Student: What surface of the target does this binder cover?

Tutor: Mostly strands and their connecting loops, with hydrophobic patches among charged side chains. The target is a bacterial DUF4178 domain-containing protein. Every structure and binding effect here is a computed prediction rather than a measurement.

Student: The target sequence is: MSKGNHHFIFQPGIWLGEGKVKLSISDEELRFFTRWNVKKEKKAVKIPGFQEIEIKGIPEKMCNYFSFYNFGDHDFKVKLENQNIGEVIGEGIIRKDTIAWEFRLNDIGFEGFEFYKLQEDGSYFMHAEYVTQDEYRTVIQGKIWKKSSS

The starting minibinder, 67 residues long and our first incumbent, is: MSSKEFEKISKKKRKEYKKLGFSGRTDKTKISKHQYSKEEIKELLRIVIKKYGSFALPIFEKYVLKL

The first trial mutates the binder with I9Y, K30R and I59L. I9 grazes the target's H127 and Q141, K30 lies against its E135 and Y136, and I59 against its I108 and F110. Which way, if any, does predicted binding move?

Tutor: It stays about level. Y9 settles against H127 and Q141, R30 hydrogen-bonds to the target's D134 backbone, and L59 adds target G109. Contacts lost elsewhere may offset these.

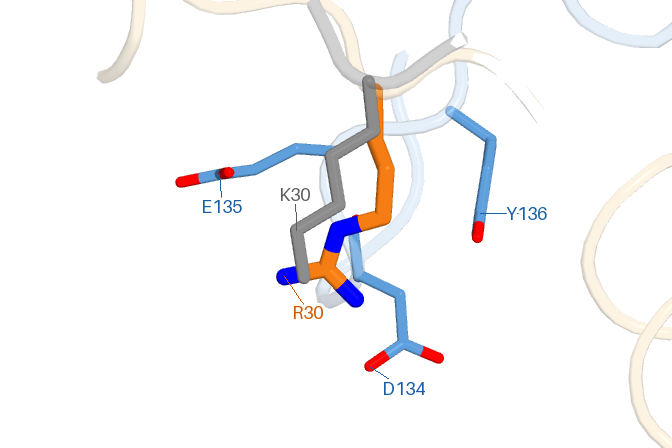
Binder mutation K30R by target D134, E135 and Y136, with the old side chain gray, the new one orange and target residues blue. These views use one predicted model apiece and draw its polar contacts as dashes; a bond that most other predictions lack is treated as absent in the text.

Student: Next is L65K, in the binder's third helix, where leucine touches target I25 and Y136. Is predicted binding tighter, looser or the same?

Tutor: Much the same. Lysine keeps Y136 and loses I25, so that hydrophobic contact seems dispensable.

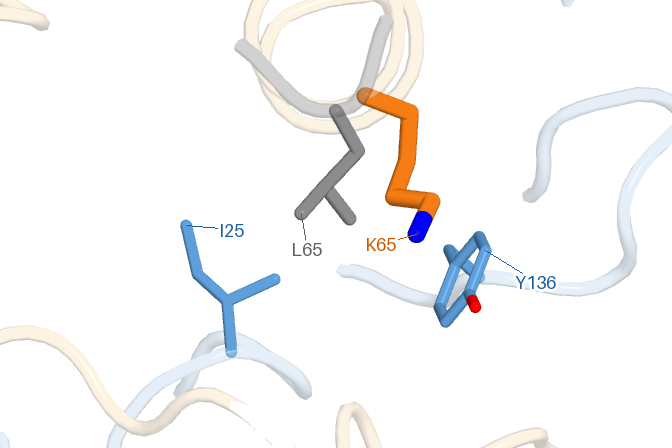
L65K beside target I25 and Y136.

Student: I only have budget for predicted improvements. Do F22L and I59F qualify? Binder loop residue F22 covers target G92, I93 and A100 through E102, while I59 meets I108 and F110.

Tutor: They don't; predicted binding is flat. L22 retains only I93 and E102, and F59 only I108. The contacts don't explain why reduced coverage costs so little.

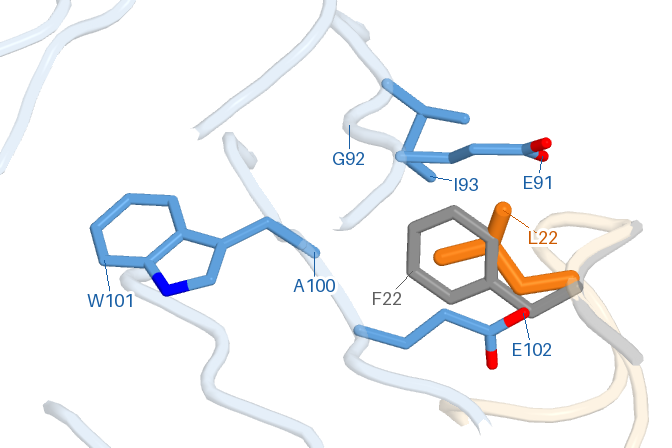
F22L near target I93, A100, W101 and E102.

Student: Do F6L and I31V leave predicted affinity intact? F6, in the binder's first helix, rests on target K22, V139 and Q141; loop residue I31 brushes target S24 and Y136.

Tutor: Yes, essentially intact. L6 keeps just K22, and V31 has no lasting contact. Neither original side chain appears essential.

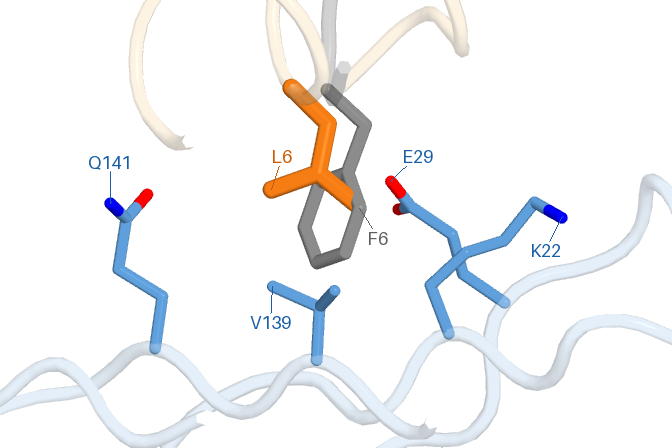
F6L near target K22, V139 and Q141.

Student: Take F6M with L65I, replacing that same phenylalanine and the leucine on target I25 and Y136. What's the predicted effect?

Tutor: Neutral. M6 keeps the ring's partners and adds target E29, while I65 keeps the leucine's. These look like interchangeable hydrophobic side chains.

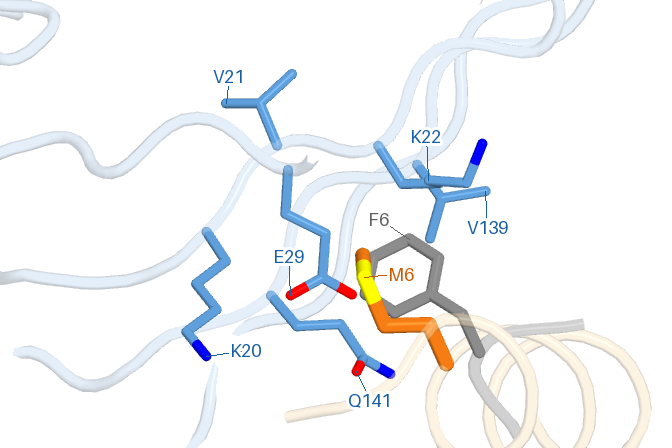
F6M among target K22, E29, V139 and Q141.

Student: K51, in the binder's second helix, hardly reaches target I85. Where does K51L move predicted binding?

Tutor: Nowhere much. Leucine is equally peripheral, so its hydrophobicity probably has little to act on.

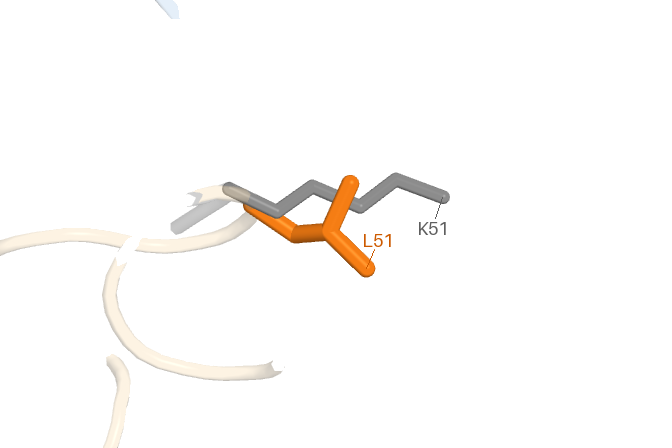
K51L, with no target residue close enough to draw.

Student: Binder loop residue S32 touches target I25. What's the predicted verdict on S32W?

Tutor: About the same. Tryptophan spreads over target S24, I25 and Y136, but binder L65 loses I25, so the added packing may be a trade.

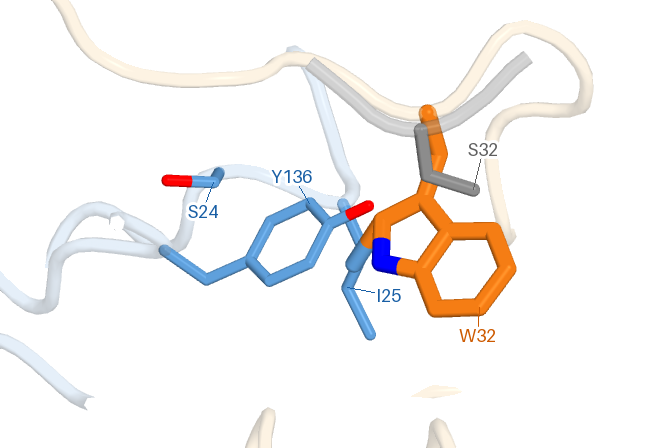
S32W beside target S24, I25 and Y136.

Student: Would R25Q, S54N and A56L earn a place in my budget? In the binder's loops, R25 lies on target E111, G112 and F113, S54 touches target N64 and hydrogen-bonds to N82, and A56 touches target M62.

Tutor: No, predicted binding is flat. Q25 keeps only E111, N54 hydrogen-bonds to the target's C63 backbone, and L56 shifts to target L80, N82 and I85. Binder R46 loses its salt bridge to target E60. Gains and losses may cancel.

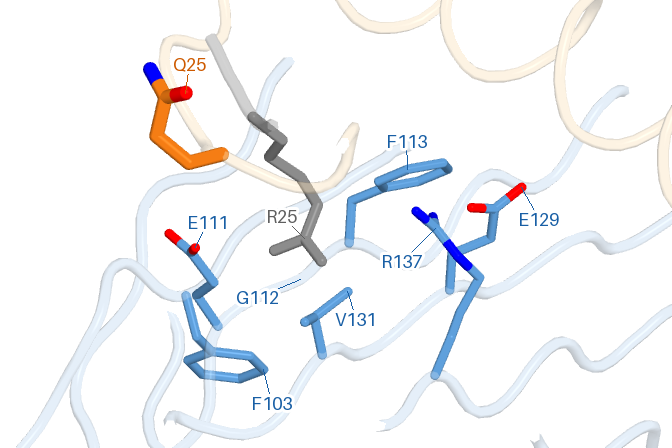
R25Q near target E111, G112, F113 and R137.

Student: Does predicted affinity survive S23E, K42N and L57M? Binder S23 hydrogen-bonds to target R104, K42 lies on target L30 and I58, and L57 on target M62.

Tutor: Yes, with little change. E23 forms a salt bridge with R104, N42 loses L30, and M57 adds target T138. An ion pair may add little when it replaces an existing hydrogen bond.

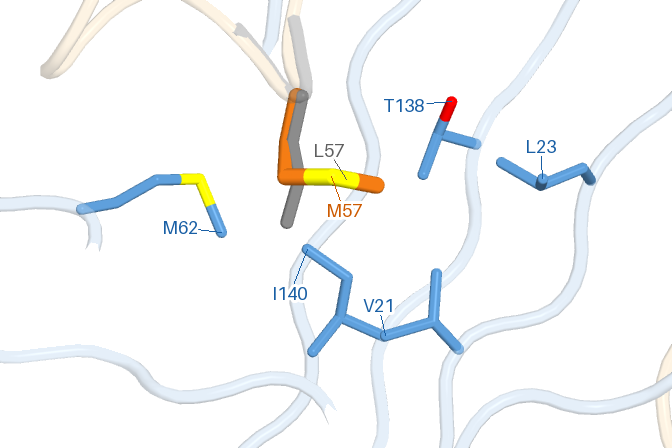
L57M near target M62, T138 and I140.

Student: Now F22I, I31W and R46A. Binder F22 covers the patch around target I93, I31 skims target S24 and Y136, and R46 touches target I58 and pairs with E60. A verdict on the prediction?

Tutor: Neutral. I22 holds I93, A100 and E102 and adds target F113; W31 meets target K22 and S24; A46 nearly loses contact. Again the E60 salt bridge disappears without a net penalty, though compensation is possible.

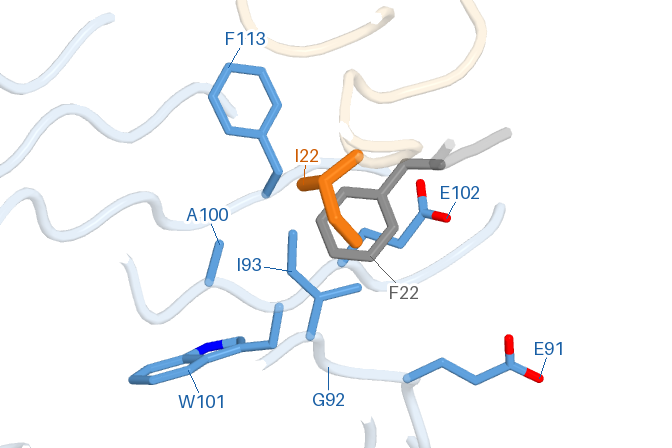
F22I near target I93, A100, E102 and F113.

Student: V64, in the binder's third helix, sits on target I25. Does V64M push predicted binding up or down?

Tutor: Neither, appreciably. Methionine touches I25 while binder F60 and L65 lose it, perhaps just redistributing the packing.

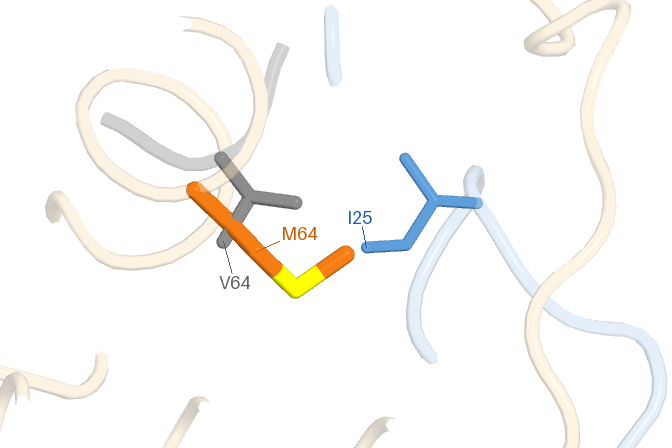
V64M beside target I25.

Student: What's the predicted verdict on S10I with E61Q? Binder S10 hydrogen-bonds to target E129 and touches V139. Binder E61 lies against target L23 through I25 and Y136, hydrogen-bonding to S24 and the R137 backbone.

Tutor: Tighter, and this becomes the incumbent. I10 packs against target R137. Q61 keeps the backbone hydrogen bonds and adds bonds to the target's I25 backbone and T138. An amide can donate as well as accept, and avoids burying a charge, which plausibly suits this site. Either mutation could be responsible, however.

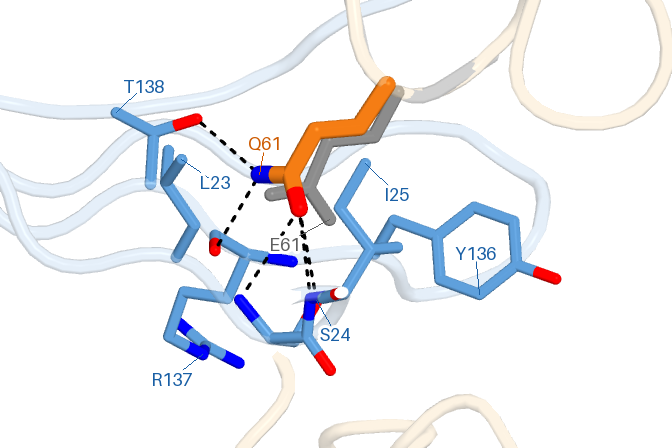
E61Q among target L23, S24, I25, Y136, R137 and T138.

Student: On that incumbent, do K28F, S54T and Q61R merit my budget? Binder K28 touches target E135 and bonds to R137 through its own backbone, S54 sits by target N64 and N82, and Q61 makes the network you just described.

Tutor: They don't; predicted binding falls sharply, and the incumbent stays. The binder has no reliable placement, so there are no new contacts to interpret. Arginine may be too large and charged for the glutamine's site, but the other mutations could also be to blame.

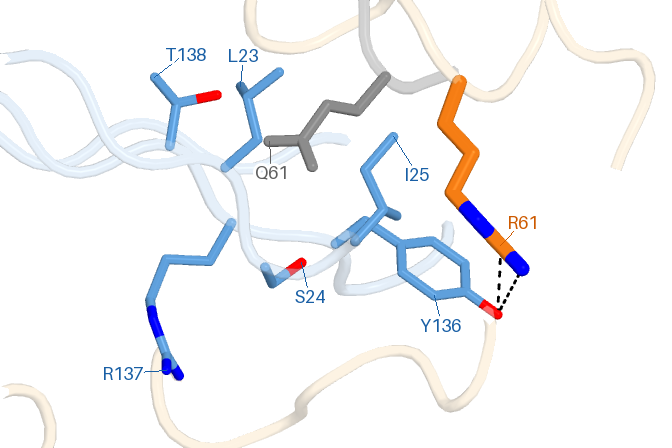
Q61R with target L23, S24, I25, Y136, R137 and T138.

Student: Do K30N, I31Y and K62R leave predicted affinity intact? Binder K30 lies on target E135 and Y136, its backbone bonding to S24 and E135. Binder I31 now touches target S24, and K62 touches target T132.

Tutor: Predicted affinity actually increases greatly, and these mutations carry forward. N30 keeps the lysine's contacts and hydrogen-bonds to the target's D134 backbone, Y31 rests on S24, and R62 forms a salt bridge with D134 while packing on Y136. Securing that target loop from two positions may explain it. R30 made a D134 backbone bond earlier without a net gain, so that bond alone may not suffice, and no mutation here is isolated.

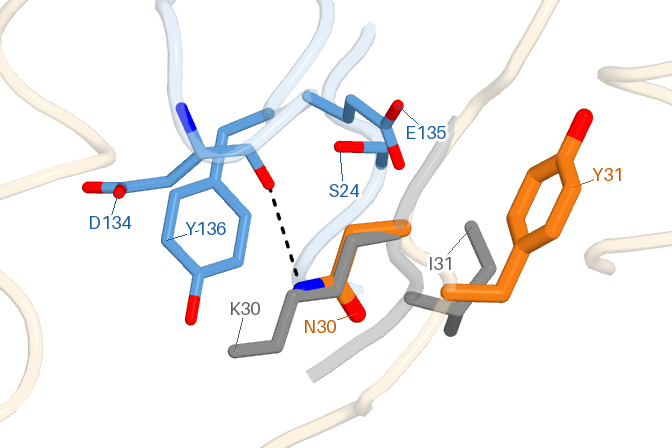
K30N and I31Y near target S24, D134, E135 and Y136.

Student: In this incumbent, binder R25 touches target F113 and pairs with E129, but also sits near the target's positive R137. What's the predicted effect of R25L?

Tutor: Positive, making a new incumbent. Leucine packs on target E111, F113 and V131. Hydrophobic packing and relief from repulsion apparently outweigh the lost salt bridge. R25Q also removed the charge without a net gain, so the packing may matter, although that trial had other mutations and an earlier background.

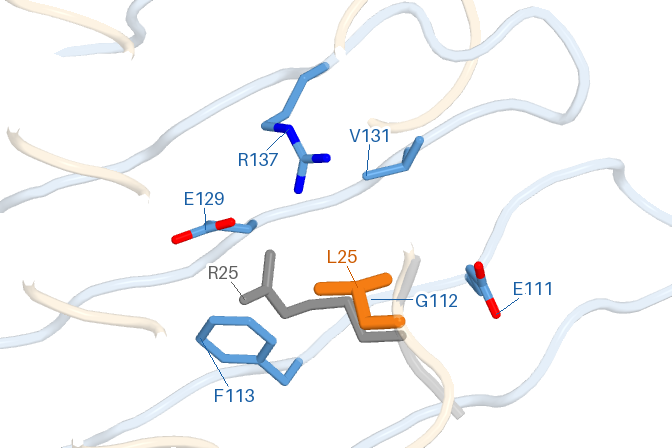
R25L among target E111, F113, E129, V131 and R137.

Student: Where do S32T and F55M take predicted binding? Binder S32 touches target I25 and bonds backbone to backbone with S24. Binder F55 nestles among target L80, N82, I85, G86, V88, I108 and F110.

Tutor: Downward, so the incumbent stays. T32 loses the backbone bond and only skims I25 and Y136, while M55 gives up G86, V88 and I108. Methionine probably fills the pocket less well, and branched threonine may disturb the loop; their shares can't be separated.

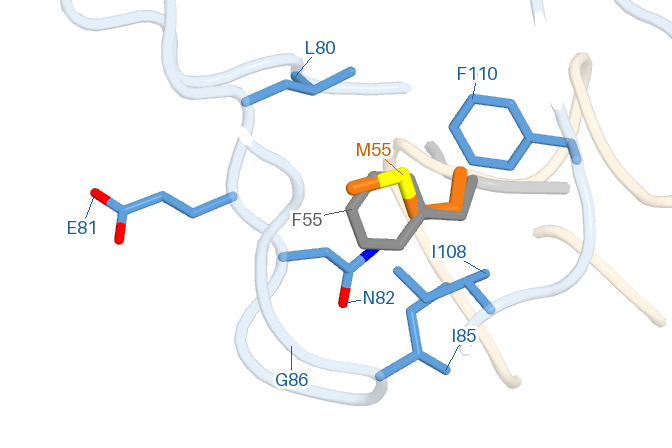
F55M among target L80, N82, I85, I108 and F110.

Student: Which design is best overall?

Tutor: The incumbent carrying S10I, R25L, K30N, I31Y, E61Q and K62R. It is predicted to bind far better than the start, with a confidently modelled interface.

Its sequence is: MSSKEFEKIIKKKRKEYKKLGFSGLTDKTNYSKHQYSKEEIKELLRIVIKKYGSFALPIFQRYVLKL

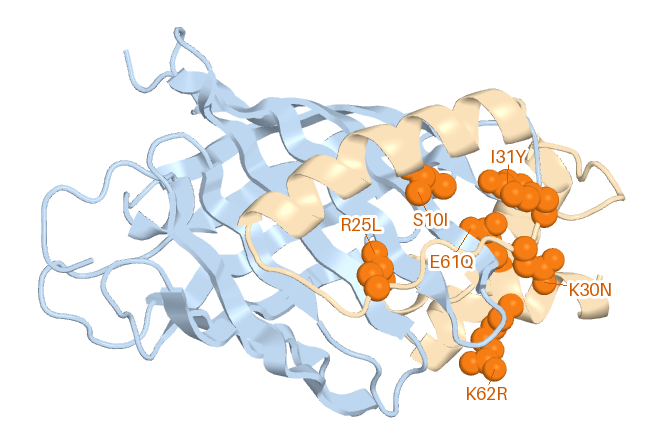
The final complex, with the target pale blue, the binder pale orange and side chains that differ from the start as orange spheres.

Student: So what does this target want from a binder?

Tutor: The predictions favor hydrophobic side chains at binder position 25, against target F113 and V131, and at 55, where phenylalanine fills the pocket around target L80 and F110. Leucine at 25 is the only gain traced to a single mutation. Binder position 22 covers the target's I93 patch and seems to accept aliphatic or aromatic residues.

They also favor hydrogen bonds to the target's backbone around S24 and from D134 to R137, supplied by the binder's loop at 30 to 32 and a neutral amide at 61. Glutamine there is supported together with isoleucine at 10; arginine at 62, facing target D134, is supported together with asparagine at 30 and tyrosine at 31.

Avoid positive charge at 25 beside target R137, and be wary of the combinations that lowered predicted binding: K28F, S54T and Q61R, or S32T and F55M. Expect little from merely adding bulk or hydrophobicity at binder positions 32, 51 or 64.